# Side-chain swaps in a minibinder against phosphoribosylglycinamide formyltransferase

The target is phosphoribosylglycinamide formyltransferase from Alphaproteobacteria, an enzyme of purine biosynthesis. Its site combines an exposed strand with a largely nonpolar helical surface. All structures and outcomes here were computed from modelled interfaces, not measured.

Target sequence, possibly a single domain: MNEASNTTLVSGVRRLIAFSTSVIVPKAILDGLEIPAYNFHPGPPTYPGSHAASFALYDGVEHFGATAHVMEEKVDCGPIVAAEWFVVPEKARFLDLEIKTYELLLKIFADLVPHLATSDKPLPAIDAQWSGTKHTNAEFEAVKELKPDMDEAEINLRFRAFG

Starting binder, 82 residues: MDDEKERLREIKNRMMLKIVKELREPLRKNPKGPLRDSVKEPLRPFDGNAIVVEDDDDDSREIAILFDEDFDFEEFLKDFRR

Predicted complex (target, then binder):
Amino acid sequence: MNEASNTTLVSGVRRLIAFSTSVIVPKAILDGLEIPAYNFHPGPPTYPGSHAASFALYDGVEHFGATAHVMEEKVDCGPIVAAEWFVVPEKARFLDLEIKTYELLLKIFADLVPHLATSDKPLPAIDAQWSGTKHTNAEFEAVKELKPDMDEAEINLRFRAFG
Amino acid sequence: MDDEKERLREIKNRMMLKIVKELREPLRKNPKGPLRDSVKEPLRPFDGNAIVVEDDDDDSREIAILFDEDFDFEEFLKDFRR
């Protein structure tokens, strides 16, 4: 039957690279690779998981960023090999933040591509740790719900962050 | 917000095109033809999309690139193979 073959397609490759907030790769595939797999996460180490930019805007952070890290079975928990930050523009909306974030993520990738394309050696881990809470899609949808008694400042903030 | 989602998809598509092209260039020891001949159409792993970028001379140097499921792979291929 063909459904089992999806893992076989990626298991024959030498290196695995992801640009993802949510992709889960089975441990058997990761363990079968002789060289580390890397993920390029569109958020800083303080915002792992999905919807990072939205929750960061809601939290009112002054800085945001992008992270490259070793892929492990659990999302956004492997050793960090690069992290870059930028200042969140005043009155930024979700799209403003995401565009800057993906531009930074591409810069990090471009800096690493000579190594990733040609070398089997692990990238050195940097002294940075994942520290934020991963949010669920249910949490994301719940916070988008406006309530009649919510004040105008909170409504405006939620609109900026979640649309 | 749907207009912003579509614009973000377009930006992600262009970035992915750059990523594939930049990754492929260091792999090309003996180029045979256009870069688009070196990208295999993927099967989807579990919850994501994958593109395989291969070295024409050495299949052991294949690199899979995974991206989130909201990526429009068919539109990417049209741009990439143009």

In the starting model, the binder's first helix lay along the target from Arg93 to Ala117, while its second strand paired with target Arg14 through Phe19.

## M15Y/I65M

Binder Met15, in the helix, touched target Tyr102 and Leu106, and Ile65, in the strand, rested on target Phe19. With M15Y/I65M, the predicted association seemed to hold. Tyr15 kept both neighbours and hydrogen-bonded to target Glu103, while Met65 stayed on Phe19. The added bond brought no net benefit in this pairing, and the starting design remained the running best.

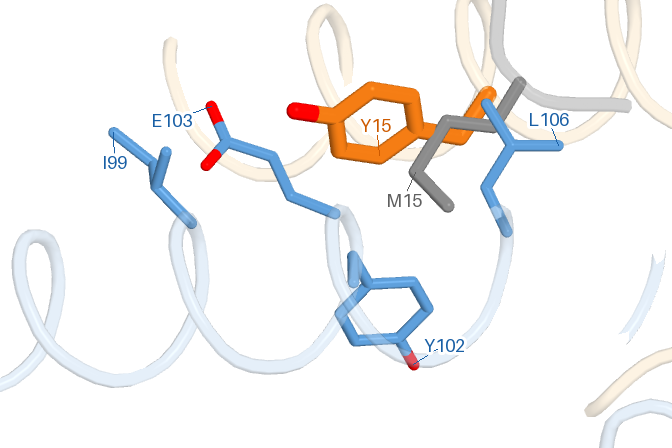
M15Y beside target Tyr102, Glu103 and Leu106, with the old side chain gray, the new one orange and target residues blue. Each close-up shows one of several predicted models, with close polar atoms joined by dashes; the description keeps to bonds found in a majority of the models.

## E4Y

Near the start of the helix, binder Glu4 formed a salt bridge with target Arg93 and touched Leu95. The computed call for E4Y was that binding was flat. Tyr4 met target Phe94, Leu95 and Gly163 and hydrogen-bonded to the Phe162 backbone, perhaps offsetting the lost charge pair. The swap was not adopted.

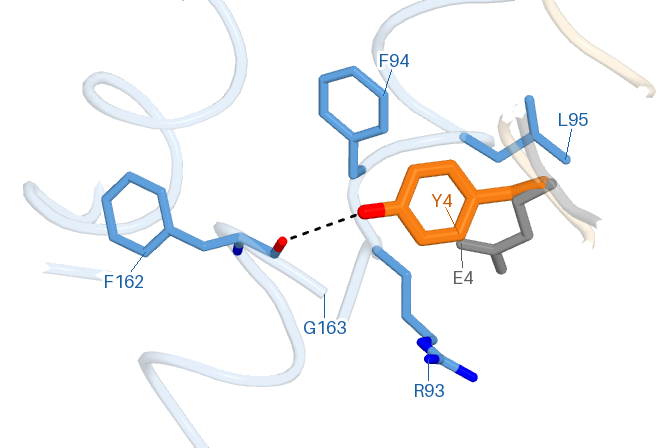
E4Y with target Arg93, Phe94, Leu95, Phe162 and Gly163.

## E4R/L8K/D68N

Besides Glu4, this candidate changed helix residue Leu8, which lay against target Phe94, Leu95 and Glu98, and loop residue Asp68, which hydrogen-bonded to target Ser20 and the Thr21 backbone. Binding was expected to decrease relative to the running best. No reliable pose emerged. Arginine could repel target Arg93, and lysine would bring charge to a mostly oily patch, but neither was tested alone.

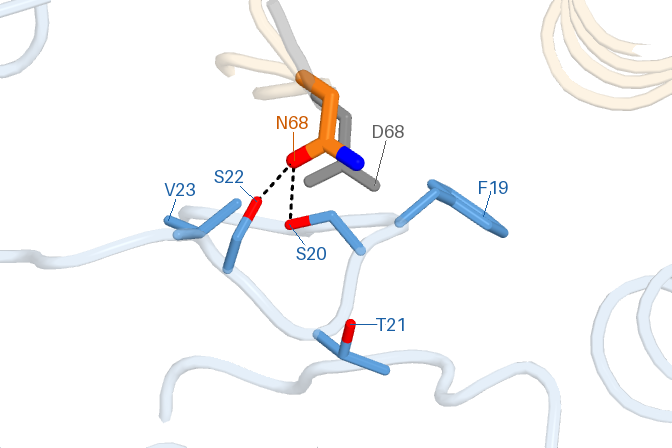
D68N near target Ser20, Thr21 and Ser22.

## K12P/L23E

In the binder helix, Lys12 leaned on target Tyr102, and Leu23 sat among target Ile17, Phe109, Val113 and Ala117. The K12P/L23E variant was one to drop, with far worse predicted binding. It could not be placed with confidence. Proline interrupts helical hydrogen bonding and glutamate is costly to bury among nonpolar groups, so either could have been responsible.

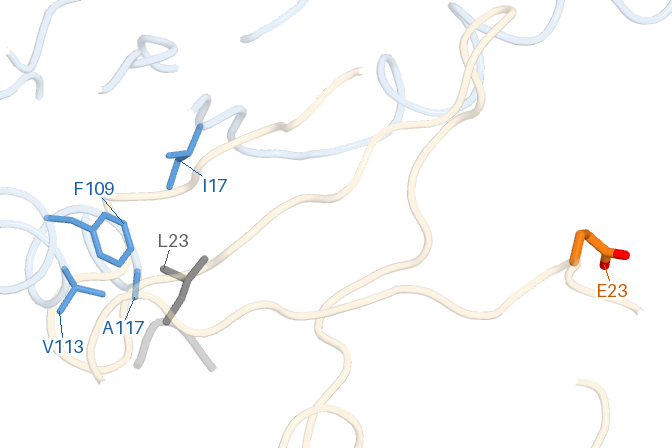
L23E laid onto the earlier design's pose, with target Ile17, Phe109, Val113 and Ala117.

## M1S/I11V

The binder's terminal Met1 had no consistent partner, while Ile11 in the helix touched target Ile99. With M1S/I11V, the modelled association appeared unchanged. Ser1 also lacked a partner and Val11 still reached Ile99, suggesting that a smaller branched side chain sufficed. Neither swap was retained.

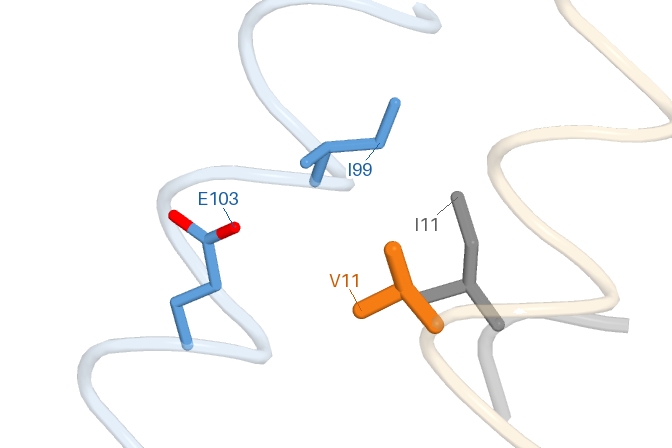
I11V with target Ile99 and Glu103.

## A64G

Binder Ala64 touched target Val13 and made backbone hydrogen bonds to Arg15 and Ile17. For A64G, the prediction was level binding. Glycine gave up the Val13 contact but preserved the strand pairing, which probably mattered more than the methyl group. The running best stood.

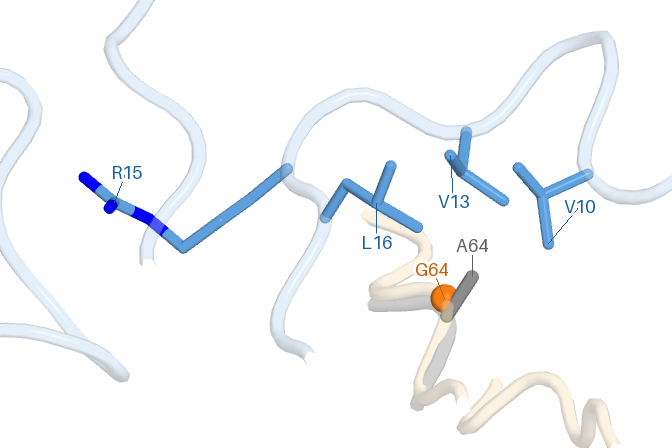
A64G with target Val13, Arg15 and Leu16.

## L8H/E62F/I63F

Leu8 was swapped again, alongside two binder strand residues: Glu62, which touched target Val13 and paired with the Arg14 backbone, and Ile63, which lay on target Arg15 and Ile17. This candidate was expected to bind less well than the running best. Its placement was uncertain. Adjacent phenylalanines may have crowded the strand, or histidine may have suited Leu8's patch poorly.

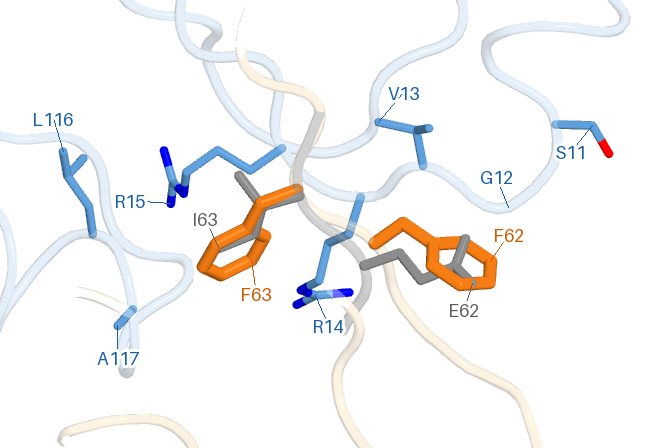
E62F/I63F near target Val13, Arg14, Arg15 and Ala117.

## E62N

Binder Glu62, beside target Val13 and Arg14, was next changed alone. E62N was a keeper, predicted to bind better, and became the running best. Asn62 kept the backbone bond to Arg14 but no longer touched Val13, and binder Met16 lost target Phe19. These contacts do not explain the gain, though a shorter, neutral side chain may have been easier to accommodate.

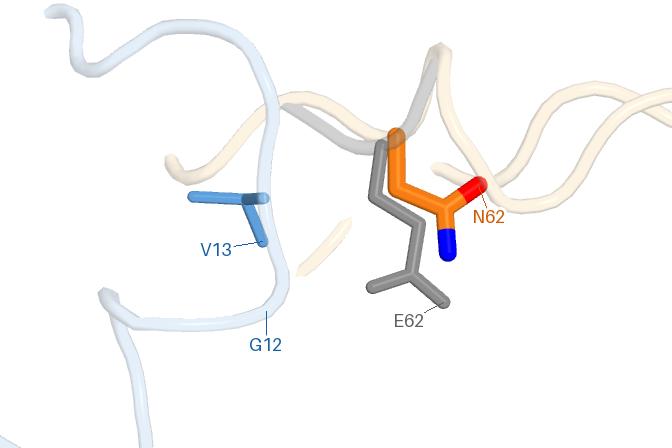
E62N beside target Gly12 and Val13.

## I65F

This candidate altered only binder Ile65, the strand residue on target Phe19. With I65F, the predicted association deteriorated. The binder shifted, Phe65 met target Ile17 instead, and binder Ile63 and Pro26 lost target Ile17 and Ala117, respectively. Since flexible methionine had been tolerated earlier, the rigid ring probably fitted poorly.

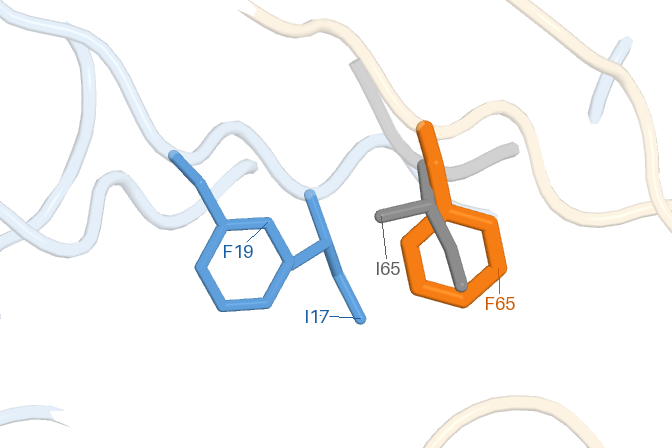
I65F with target Ile17 and Phe19.

## P42I

Pro42, in a binder loop, had no regular contact with the target. The computed verdict on P42I was that binding was down. Ile42 did reach target Leu9 and Val13, so the contacts offer no explanation. Proline may have helped hold the loop in shape.

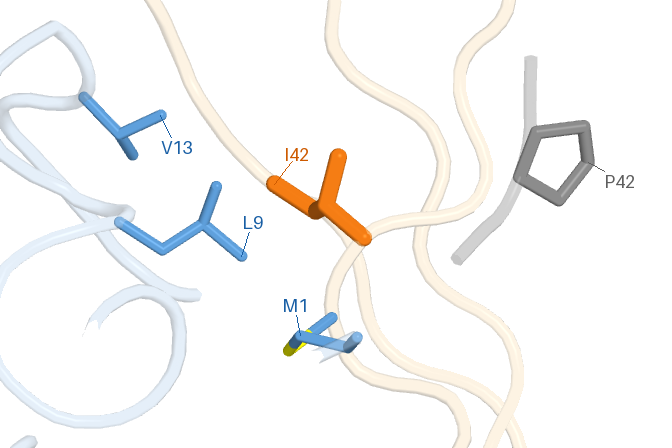
P42I with target Met1, Leu9 and Val13, the old binder laid onto the new pose.

## R7I/P26A

In the binder helix, Arg7 only grazed target Leu95, and Pro26 touched target Ala117. With both swapped, binding was expected to increase, making this the running best. Ile7 settled on Leu95, Ala26 met target Val113, and the binder loop at Pro45 and Phe46 engaged target Ile29. Isoleucine plausibly suited its nonpolar neighbour, and alanine favors a regular helix, but the credit cannot be divided.

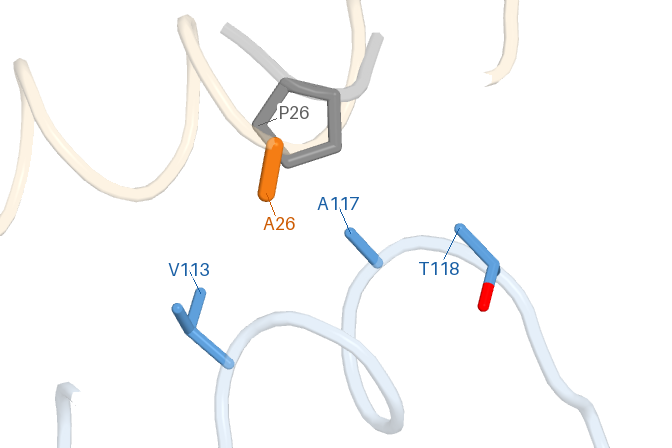
P26A with target Val113, Ala117 and Thr118.

## E4D/L66I

Binder Glu4 now touched only target Leu95. Leu66, in the strand, paired with the backbone of target Ile17 and Phe19 and contacted Ala18 and Val23. E4D/L66I offered no predicted gain or loss and was set aside. Asp4 formed a salt bridge with target Arg93, while Ile66 kept the old contacts and added target Leu16. Both swaps preserved the original chemistry, which may explain the tolerance.

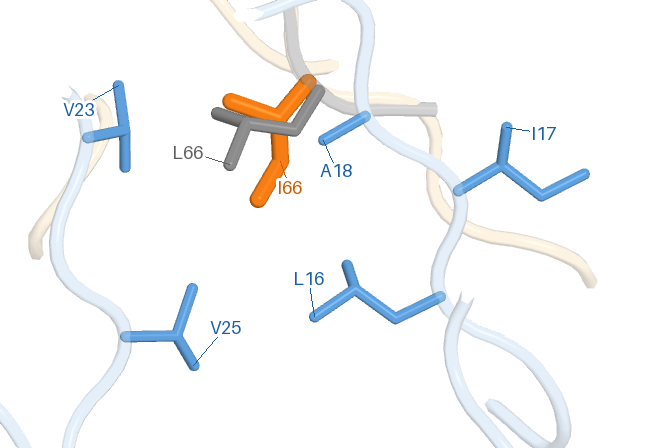
L66I with target Leu16, Ile17, Ala18 and Val23.

## L8F/P42Y/L66K

Binder Leu8 touched target Phe94, Leu95, Glu98 and now Tyr102; Pro42 still had no steady partner; and Leu66 lay on target Ala18 and Val23. With L8F/P42Y/L66K, the modelled association deteriorated sharply. The pose moved, Phe8 lost Phe94, Tyr42 found no partner, and the binder loop left target Ile29. Lys66 kept its contacts but put a charge beside nonpolar groups. That charge, the bulk at position 8 or the missing proline could each have contributed.

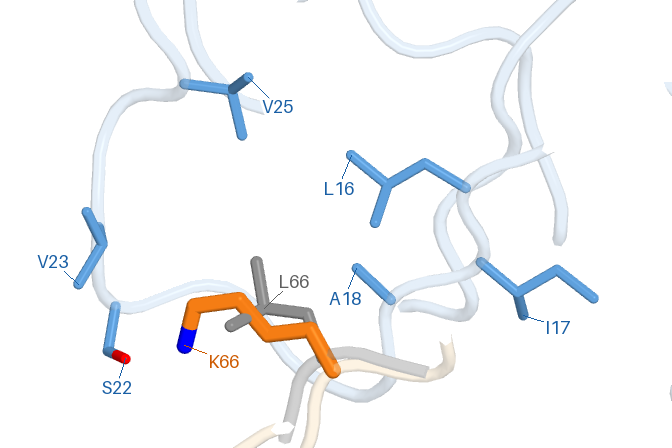
L66K with target Ile17, Ala18 and Val23.

## E4K/K18L/L23Y

Along the binder helix, Glu4 touched target Leu95, Lys18 brushed Leu106, and Leu23 contacted Val113 and Ala117. The predicted call for E4K/K18L/L23Y was weaker binding. Leu18 engaged Leu106 and Tyr23 added target Phe109, but Lys4 hardly reached the target, and binder Leu27 and Leu66 lost target Ala117 and Val23, respectively. Tyrosine may have displaced its neighbours, or lysine may have been unwelcome near target Arg93.

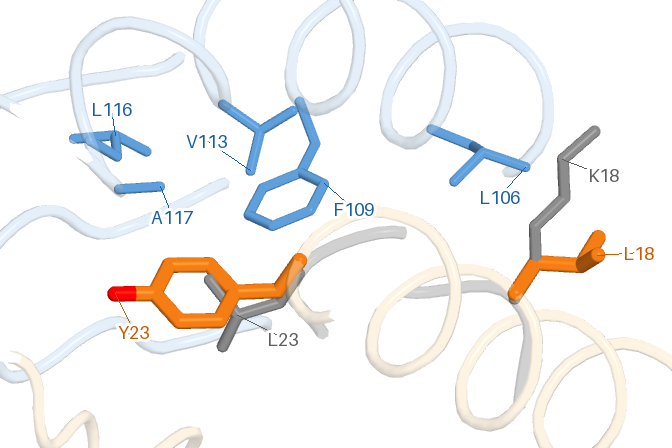
L23Y/K18L with target Leu106, Phe109, Val113 and Ala117.

## M15I/E22L/R44L

Binder Met15 lay on target Tyr102 and Leu106, Glu22 in the same helix skimmed target Phe109, Ala110 and Val113, and loop residue Arg44 had no stable contact. Binding was expected to increase relative to the running best, and all three swaps were kept. Ile15 touched target Tyr102 and Glu103, Leu22 sat on Phe109 and Ala110, and Leu44 lightly met Leu9 and Val10. Replacing charges beside nonpolar surfaces is a plausible reason, although no swap was isolated.

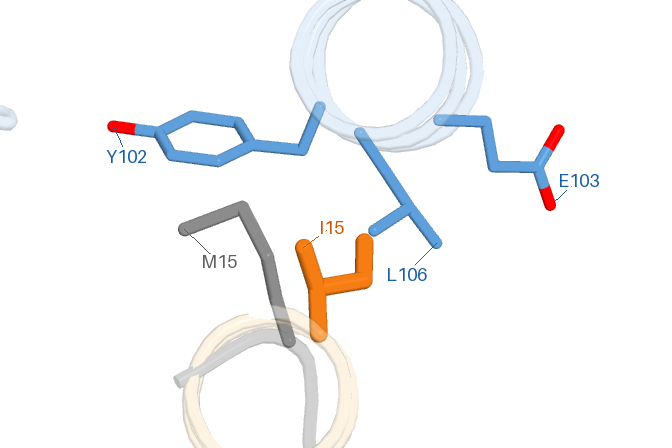
M15I with target Tyr102, Glu103 and Leu106.

## The resulting design

The best design overall carried R7I/M15I/E22L/P26A/R44L/E62N. It had a confidently modelled interface and was predicted to bind far better than the start.

Final binder: MDDEKEILREIKNRIMLKIVKLLREALRKNPKGPLRDSVKEPLLPFDGNAIVVEDDDDDSRNIAILFDEDFDFEEFLKDFRR

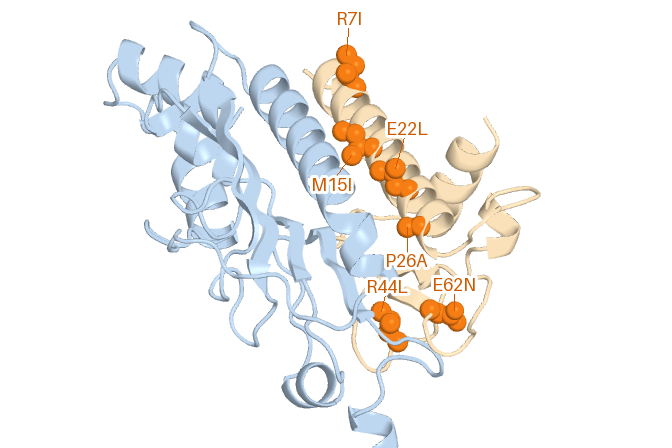
The final complex, with the target pale blue, the binder pale orange and side chains that differ from the start as orange spheres.

## What this target wants

The predictions favor a binder strand at positions 62 to 66 whose backbone pairs with the target's exposed strand. Asparagine at 62 was the only single swap predicted to help. Position 64 can be small, while 63, 65 and 66 appear suited to aliphatic side chains.

They also favor a medium-sized aliphatic face on the helix: Ile7 and Leu8 around target Leu95, Ile11 on Ile99, Ile15 on Tyr102, Ile19 and Leu22 on Phe109, Leu23 on Val113, and Leu27 on Ala117. In the loop, Pro45 and Phe46 cover target Leu9 and Ile29. Position 4 tolerated an acid or tyrosine.

Phenylalanine at 65 and isoleucine in place of Pro42 are best avoided, as each lowered predicted binding alone. Positive charge at 4, proline at 12, charged or aromatic residues at 8 and 23, phenylalanines at 62 and 63, and lysine at 66 are also suspect, though they were tested only in combinations. Extra contacts alone did not reliably improve predicted binding.